Researcher: A phenylalanine sits on a strand in the middle of the site on our target, a bacterial transposase.

The target sequence is: MIPVPGGVKVWLATGHTDMRKGFPGLSLMVQETLKRDPMCGHLFVFRGRGGGLIKVIWHDGQGACLFTKKLERGRFIWPSAADGTVVITPGQLGYLLEGIDWRMPQKTWRPTSVG

The starting minibinder, 65 residues long, is: GLYLLELIPNISFAEARRRSRRRVRFLYEMRRRERRRRGLRGPPRVRVRISRDADGDVVVEIEVN

The predicted pose of the binder on its target:
């Protein structure tokens, strides 16, 4: 799980983003498209057209940070809201990153040992 | 895999290396759990590179596979 200070929000862009963008390009999207301050300490999350690549940008008071995760197979479970962004909790981000269905309250057990 | 890129002004390489160890610990554990779920054997592979860019910022790159 990405270390996240208390009180930090996670802004998730619901559409697809050109993943050739690095921190400057994604930061510009935060400013111009999401109308937010990319330096505010909150996390901004983007996905690529294939759905298996995610980028998270933030500024942690010391520096600019860009986290990338690429799945070997499959896609991240992503919201489909038409308004362009969703605010999620750090816990939900953790579930999203691990491939758990974070949108539904269905996670109740660990896998059993029965094969 | 996982990749973390950080651009940090006004930091020494020694400080950046200490910061990177904390980041590596976190990313390594995240990747280790994912590899176990997928049935992959062996520990994750970690690569860390610390350099300085044209603007003078320390660049920390961490890749975990």
């Amino acid at each position: 799980m990405i270390p996240v200070p208390g009180g930090v929000k996670v802004w998730l862009a619901t559409g697809h983003t050109d993943m050739r963008k690095g921190f400057p390009g994604l930061s510009l999207m935060v400013q111009e498209t999401l109308k937010r301050d990319p330096m505010c300490g909150h996390l901004f999350v983007f996905r690529g057209r294939g759905g298996g690549l995610i980028k998270v940008i933030w500024h942690d008071g010391q520096g600019a940070c860009l986290f990338t995760k690429k799945l070997e197979r499959g896609r991240f479970i992503w919201p489909s809201a038409a308004d362009g962004t969703v605010v999620i909790t750090p816990g939900q981000l953790g579930y999203l990153l691990e491939g758990i269905d974070w949108r539904m309250p269905q996670k109740t057990w660990r896998p059993t040992s029965v094969g | 895999g996982l990749y973390l890129l950080e651009l940090i002004p006004n930091i020494s390489f020694a400080e950046a290396r200490r910061r990177s160890r904390r980041r590596v610990r976190f990313l390594y554990e995240m990747r280790r759990r994912e590899r176990r779920r997928r049935g992959l054997r062996g520990p994750p592979r970690v690569r860390v590179r610390i350099s300085r860019d044209a603007d003078g910022d320390v660049v920390v790159e961490i890749e975990v596979n």

How do they meet?

Modeller: Binder residues 1 to 7 pair as a strand with the target backbone from Ala64 to Lys70, and a binder helix lies alongside. That phenylalanine, target Phe67, touches both. The structures are computed rather than measured, as is every verdict on whether a mutation strengthens, weakens or maintains binding.

Researcher: With that as the working design, what do p.Tyr3Asn and p.Arg23Ile do to the binder?

Modeller: They are predicted to diminish binding greatly. Binder Tyr3 rests against target Thr68, while Arg23 on the helix forms a salt bridge with target Asp60. The ring and the charge both go, and the new design cannot be placed reliably, so either loss could be responsible.

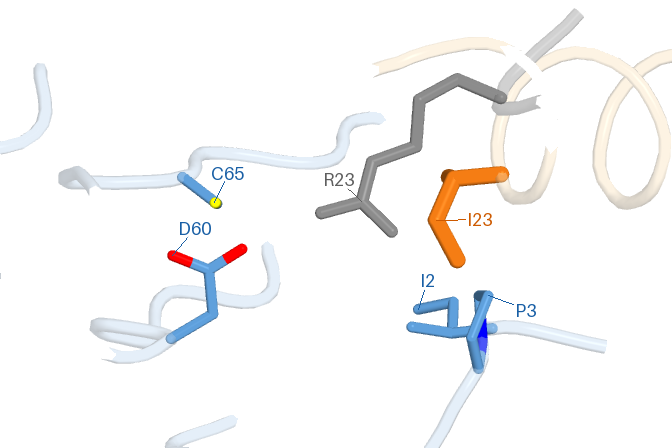
Binder p.Arg23Ile near target Asp60 and Cys65, with the old side chain gray, the new one orange and target residues blue. In every panel, a dashed line is a polar contact in that particular model; the text follows the consensus of the predictions, so the two can differ.

Researcher: What about p.Glu6Ala?

Modeller: It is predicted to be severely damaging. Glu6, on the binder strand, packs against target Cys65 and lies near the like-charged target Asp60. Alanine should relieve that repulsion, yet no dependable complex emerges. Lost packing may matter, but the contacts don't settle it.

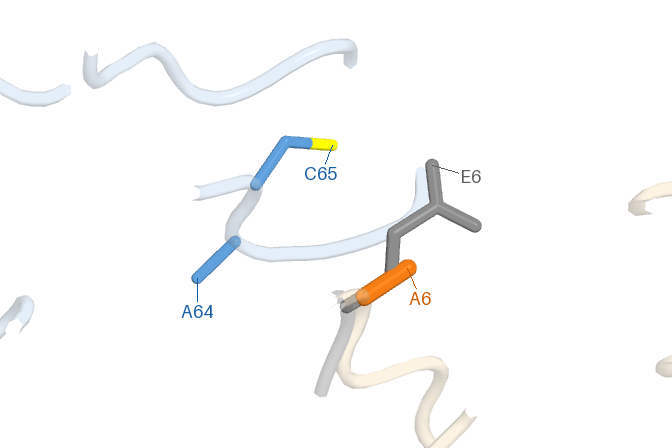
Binder p.Glu6Ala beside target Ala64 and Cys65.

Researcher: And p.Phe26Trp with p.Arg33Lys, both on the helix?

Modeller: Together they are predicted to boost binding greatly, and both enter the working design. Binder Phe26 touches target Met1 and Pro3, and the larger tryptophan also reaches target Ile2. Lys33 gives up the arginine's salt bridge to target Glu98. Broader hydrophobic cover plausibly outweighs that loss, though neither mutation is seen alone.

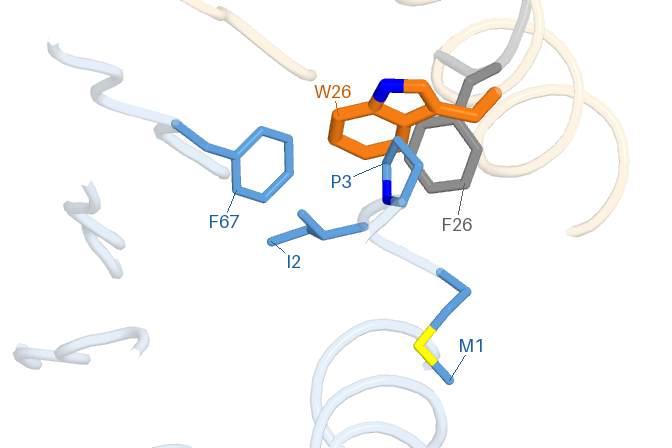
Binder p.Phe26Trp with target Met1, Ile2, Pro3 and Phe67.

Researcher: How does p.Leu2Ile fare?

Modeller: It is predicted to be advantageous, and is carried forward. Either side chain lies against target Phe67 and Lys69, while elsewhere binder Arg38 gains a hydrogen bond to the backbone of target Arg73. Beta-branched residues favor strands, so isoleucine may steady the pairing.

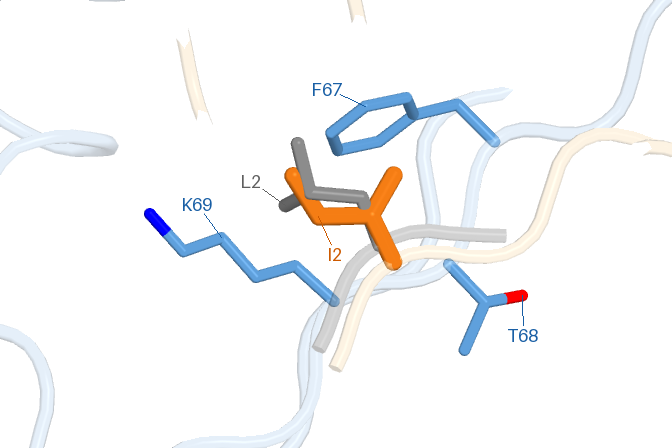
Binder p.Leu2Ile beside target Phe67, Thr68 and Lys69.

Researcher: What happens with p.Leu5Trp and p.Arg23Asn?

Modeller: The pair is predicted to boost binding, so the working design takes both. Binder Trp5 keeps leucine's backbone hydrogen bond and packing with target Leu66, and extends to target Phe23 and Ala64. Asn23 loses the bridge to target Asp60, which seems dispensable here. The broad ring on a nonpolar patch is a plausible, unisolated cause.

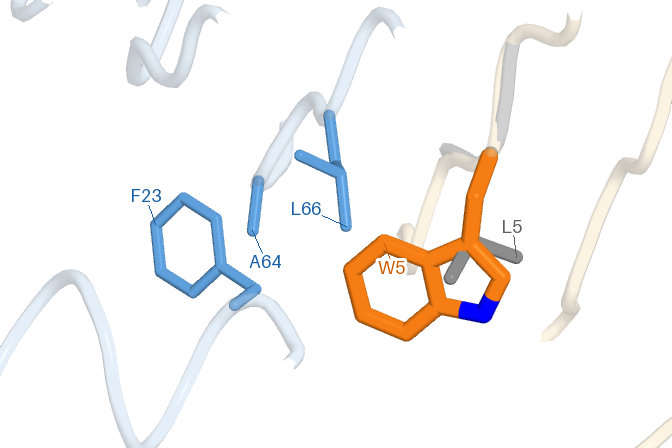
Binder p.Leu5Trp with target Phe23, Ala64 and Leu66.

Researcher: And p.Leu40Asn?

Modeller: That is predicted to be tolerated, with no clear gain, so Leu40 stays. This binder loop residue only grazes target Glu72, and asparagine makes no lasting contact, so there is probably little to lose.

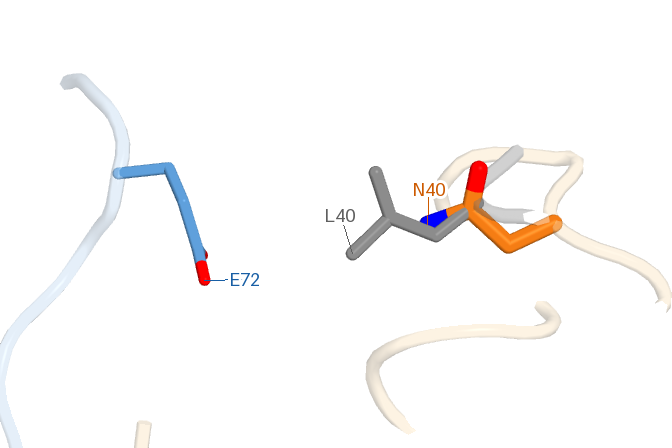
Binder p.Leu40Asn near target Glu72.

Researcher: What of p.Leu4Arg with p.Arg31Ile?

Modeller: This design is predicted to diminish binding sharply. Leu4 on the binder strand packs against target Phe67, and Arg31 on the helix pairs with target Glu72. The mutations put a charge into a hydrophobic contact and remove a salt bridge. Either could explain why no trustworthy arrangement appears.

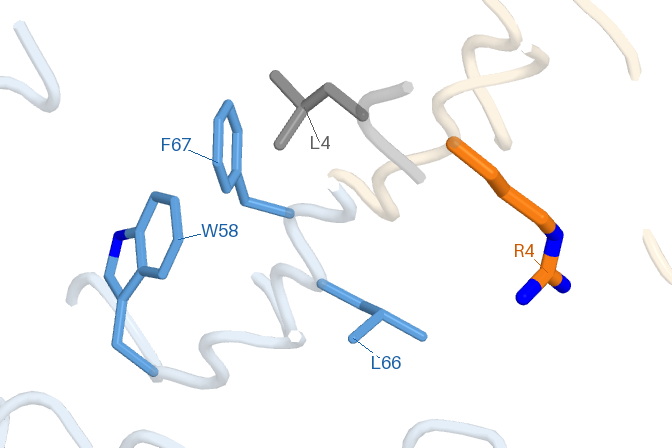
Binder p.Leu4Arg among target Trp58, Leu66 and Phe67.

Researcher: Suppose p.Leu4Arg comes with p.Glu6Lys instead?

Modeller: That too is predicted to be very damaging. Lysine at binder position 6 might attract target Asp60, but the binder finds no convincing position. Packing on target Phe67 and Cys65 may both suffer. Since Glu6 is sensitive by itself, Arg4 cannot take all the blame.

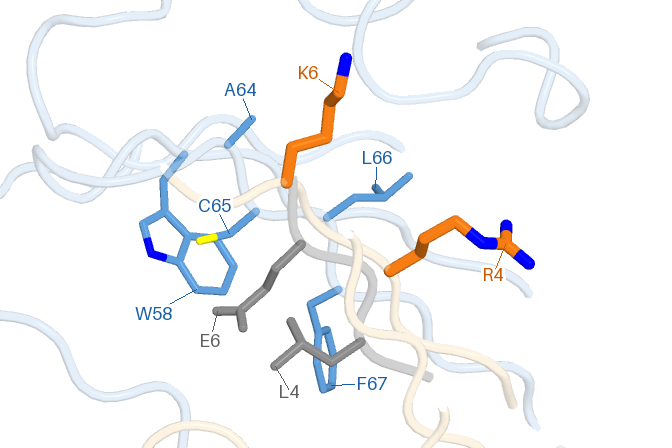
Binder p.Leu4Arg and p.Glu6Lys near target Trp58, Cys65 and Phe67.

Researcher: How about p.Glu6Pro and p.Trp26Phe?

Modeller: They are predicted to diminish binding heavily, leaving the complex uncertain. Proline replaces the glutamate that meets target Cys65, and generally suits strands poorly. Binder Trp26 by now covers target Phe67 as well as Met1, Ile2 and Pro3, and a smaller ring probably covers less. Their effects can't be separated.

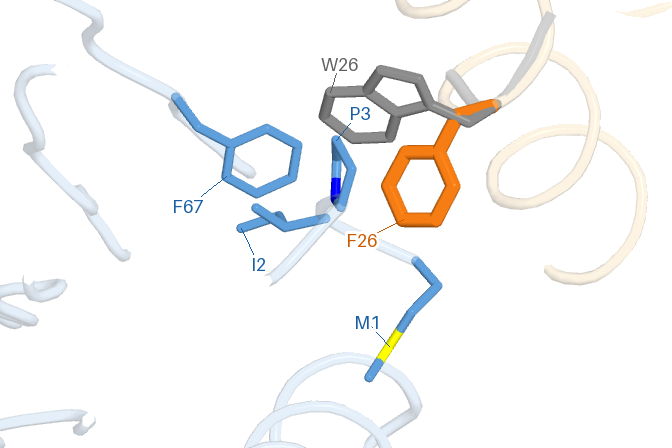
Binder p.Trp26Phe with target Met1, Ile2, Pro3 and Phe67.

Researcher: What does p.Leu27Trp do?

Modeller: On its own, it is predicted to be highly damaging. Binder Leu27 meets target Phe67 from the helix, and with tryptophan there is no reliable fit. I infer that the space accommodates leucine but not a bulky, rigid double ring.

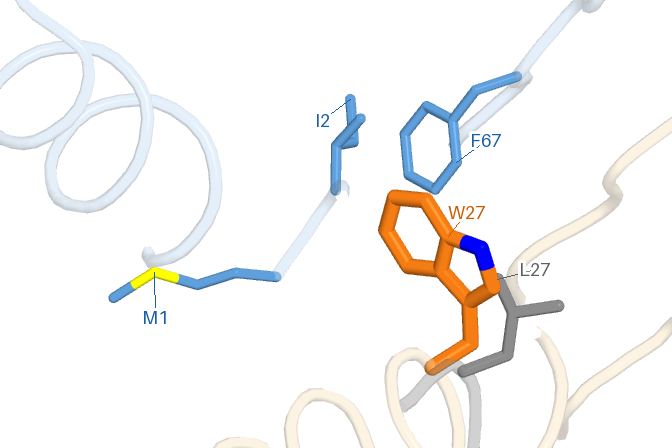
Binder p.Leu27Trp near target Met1, Ile2 and Phe67.

Researcher: And p.Pro9Ile plus p.Arg31Leu?

Modeller: Binding is predicted to diminish steeply, and the new contacts are unclear. Binder Pro9 only brushes target Gln62, though its rigidity may shape its loop. Leucine at binder position 31 cannot keep the salt bridge to target Glu72. Both designs lacking Arg31 fare badly, but each carries another mutation.

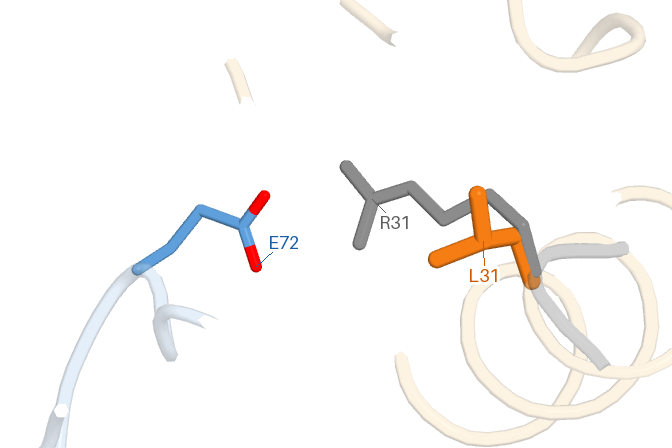
Binder p.Arg31Leu beside target Glu72.

Researcher: What about p.Leu4Val alone?

Modeller: It is predicted to be severely damaging. Valine is hydrophobic and suits strands, yet the binder has no well-defined placement. Being shorter, it may fail to reach target Phe67 as leucine does, which suggests that shape matters as well as hydrophobicity.

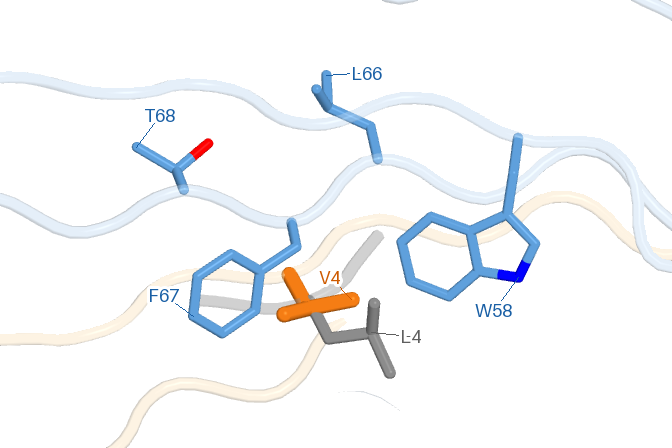
Binder p.Leu4Val among target Trp58, Leu66, Phe67 and Thr68.

Researcher: What follows from p.Ile2Leu with p.Trp5Leu?

Modeller: Restoring these starting leucines is predicted to diminish binding greatly. The binder loses its beta-branched residue by target Phe67 and Lys69, and its ring over target Phe23, Ala64 and Leu66. No credible complex results, although earlier designs dock with both leucines. Those have binder Arg23, so its salt bridge may matter more when strand packing is poorer.

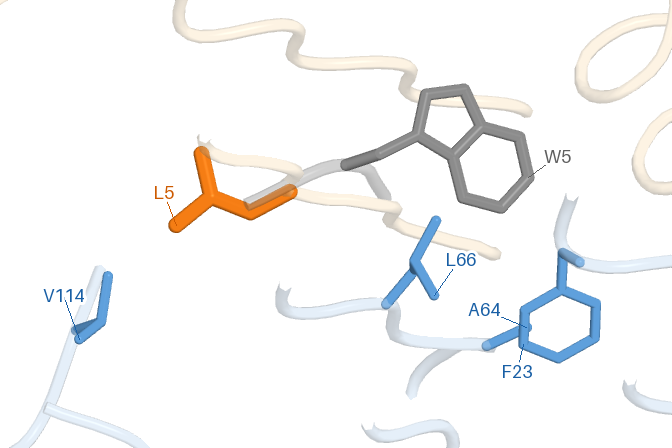
Binder p.Trp5Leu with target Phe23, Ala64, Leu66 and Val114.

Researcher: And p.Arg19His?

Modeller: It is predicted to be damaging, though less drastically. Arg19 on the binder helix forms a salt bridge with target Asp60 and a hydrogen bond with target Gln62. Histidine, shorter and mostly neutral, keeps only the hydrogen bond. The lost bridge probably explains the decline, even though binder Arg37 no longer sits near the like-charged target Lys69.

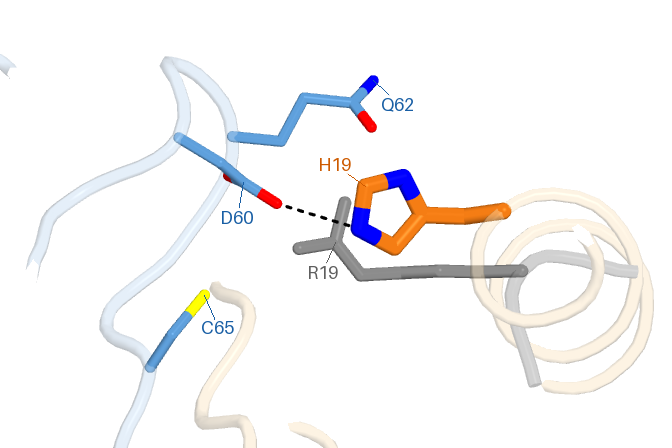
Binder p.Arg19His near target Asp60, Gln62 and Cys65.

Researcher: How do p.Tyr3Val and p.Glu6Leu fare?

Modeller: They are predicted to diminish binding sharply, with no dependable docking. Valine offers target Thr68 less surface than tyrosine, and leucine replaces the glutamate against target Cys65. This fits the sensitivity of binder Glu6, but leaves Tyr3's own contribution unresolved.

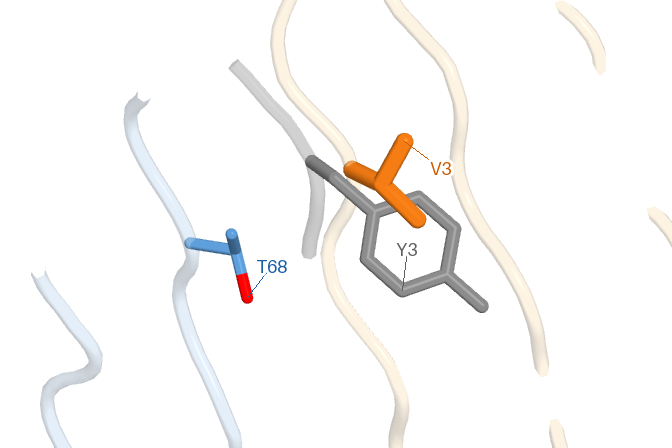
Binder p.Tyr3Val beside target Thr68.

Researcher: What about p.Trp5Phe with p.Leu7Lys?

Modeller: Binding is predicted to stay about level, and the working design is unchanged. Binder Phe5 keeps the packing and backbone bond with target Leu66 but no longer touches target Phe23 or Ala64, so those extra contacts may be optional. Binder Lys7 retains leucine's hydrogen bond to target Ala64, which uses only backbone atoms.

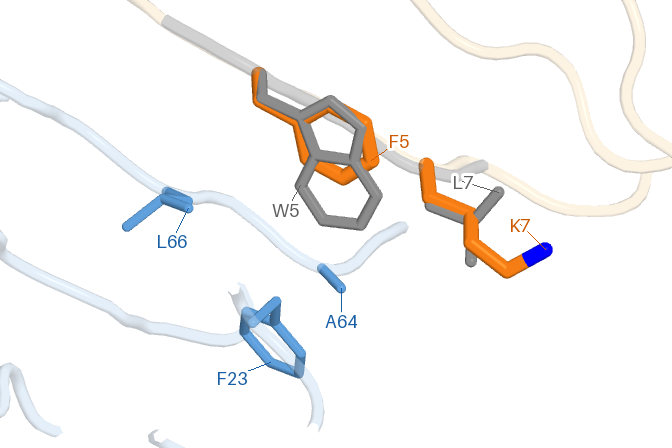
Binder p.Trp5Phe and p.Leu7Lys with target Phe23, Ala64 and Leu66.

Researcher: And p.Trp5Leu with p.Trp26Phe?

Modeller: That combination is predicted to be very damaging, and the binder's position becomes doubtful. It shrinks both the side chain over target Phe23 and Leu66 and the one over target Phe67 and the target's first residues. Reduced hydrophobic cover is a likely cause, with each mutation's share unknown.

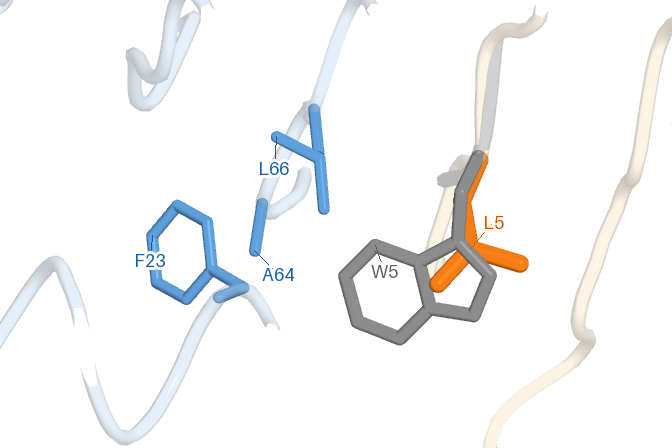
Binder p.Trp5Leu near target Phe23, Ala64 and Leu66.

Researcher: Which design comes out best overall?

Modeller: The one carrying p.Leu2Ile, p.Leu5Trp, p.Arg23Asn, p.Phe26Trp and p.Arg33Lys. It is predicted to bind far better than the start, with a confidently modelled interface.

Its sequence is: GIYLWELIPNISFAEARRRSRRNVRWLYEMRRKERRRRGLRGPPRVRVRISRDADGDVVVEIEVN

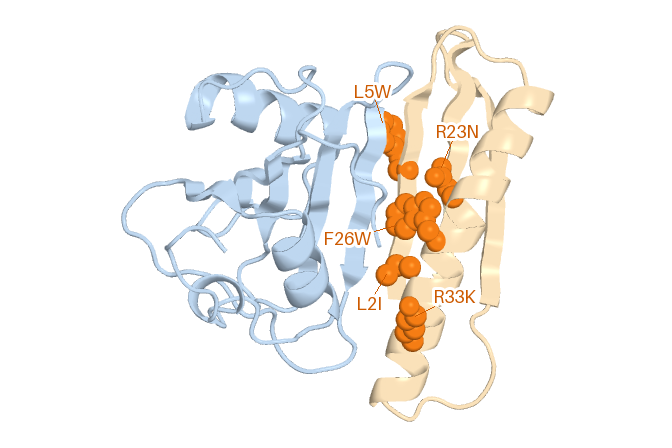
The whole final complex, with the target pale blue, the binder pale orange and side chains that differ from the start as orange spheres.

Researcher: So what does this target want from a binder?

Modeller: The predictions favor a strand paired with target Ala64 to Lys70, and closely fitted hydrophobic side chains around target Phe67: binder Ile2, Leu4 and Leu27. They also favor an aromatic ring at binder position 5 over target Leu66, and tryptophan at 26 over the target's N-terminus, though both preferences come from paired mutations.

Among charged residues, they favor binder Arg19 facing target Asp60 and, less certainly, binder Arg31 facing target Glu72. Binder Glu6 is worth keeping despite its like-charged neighbor, and Tyr3 may be too. Binder position 40 looks more forgiving, as may 7 and 33. The changes to avoid are shortening or probably charging binder Leu4, enlarging Leu27, replacing Glu6, giving up Arg19's salt bridge, and shrinking both tryptophans together.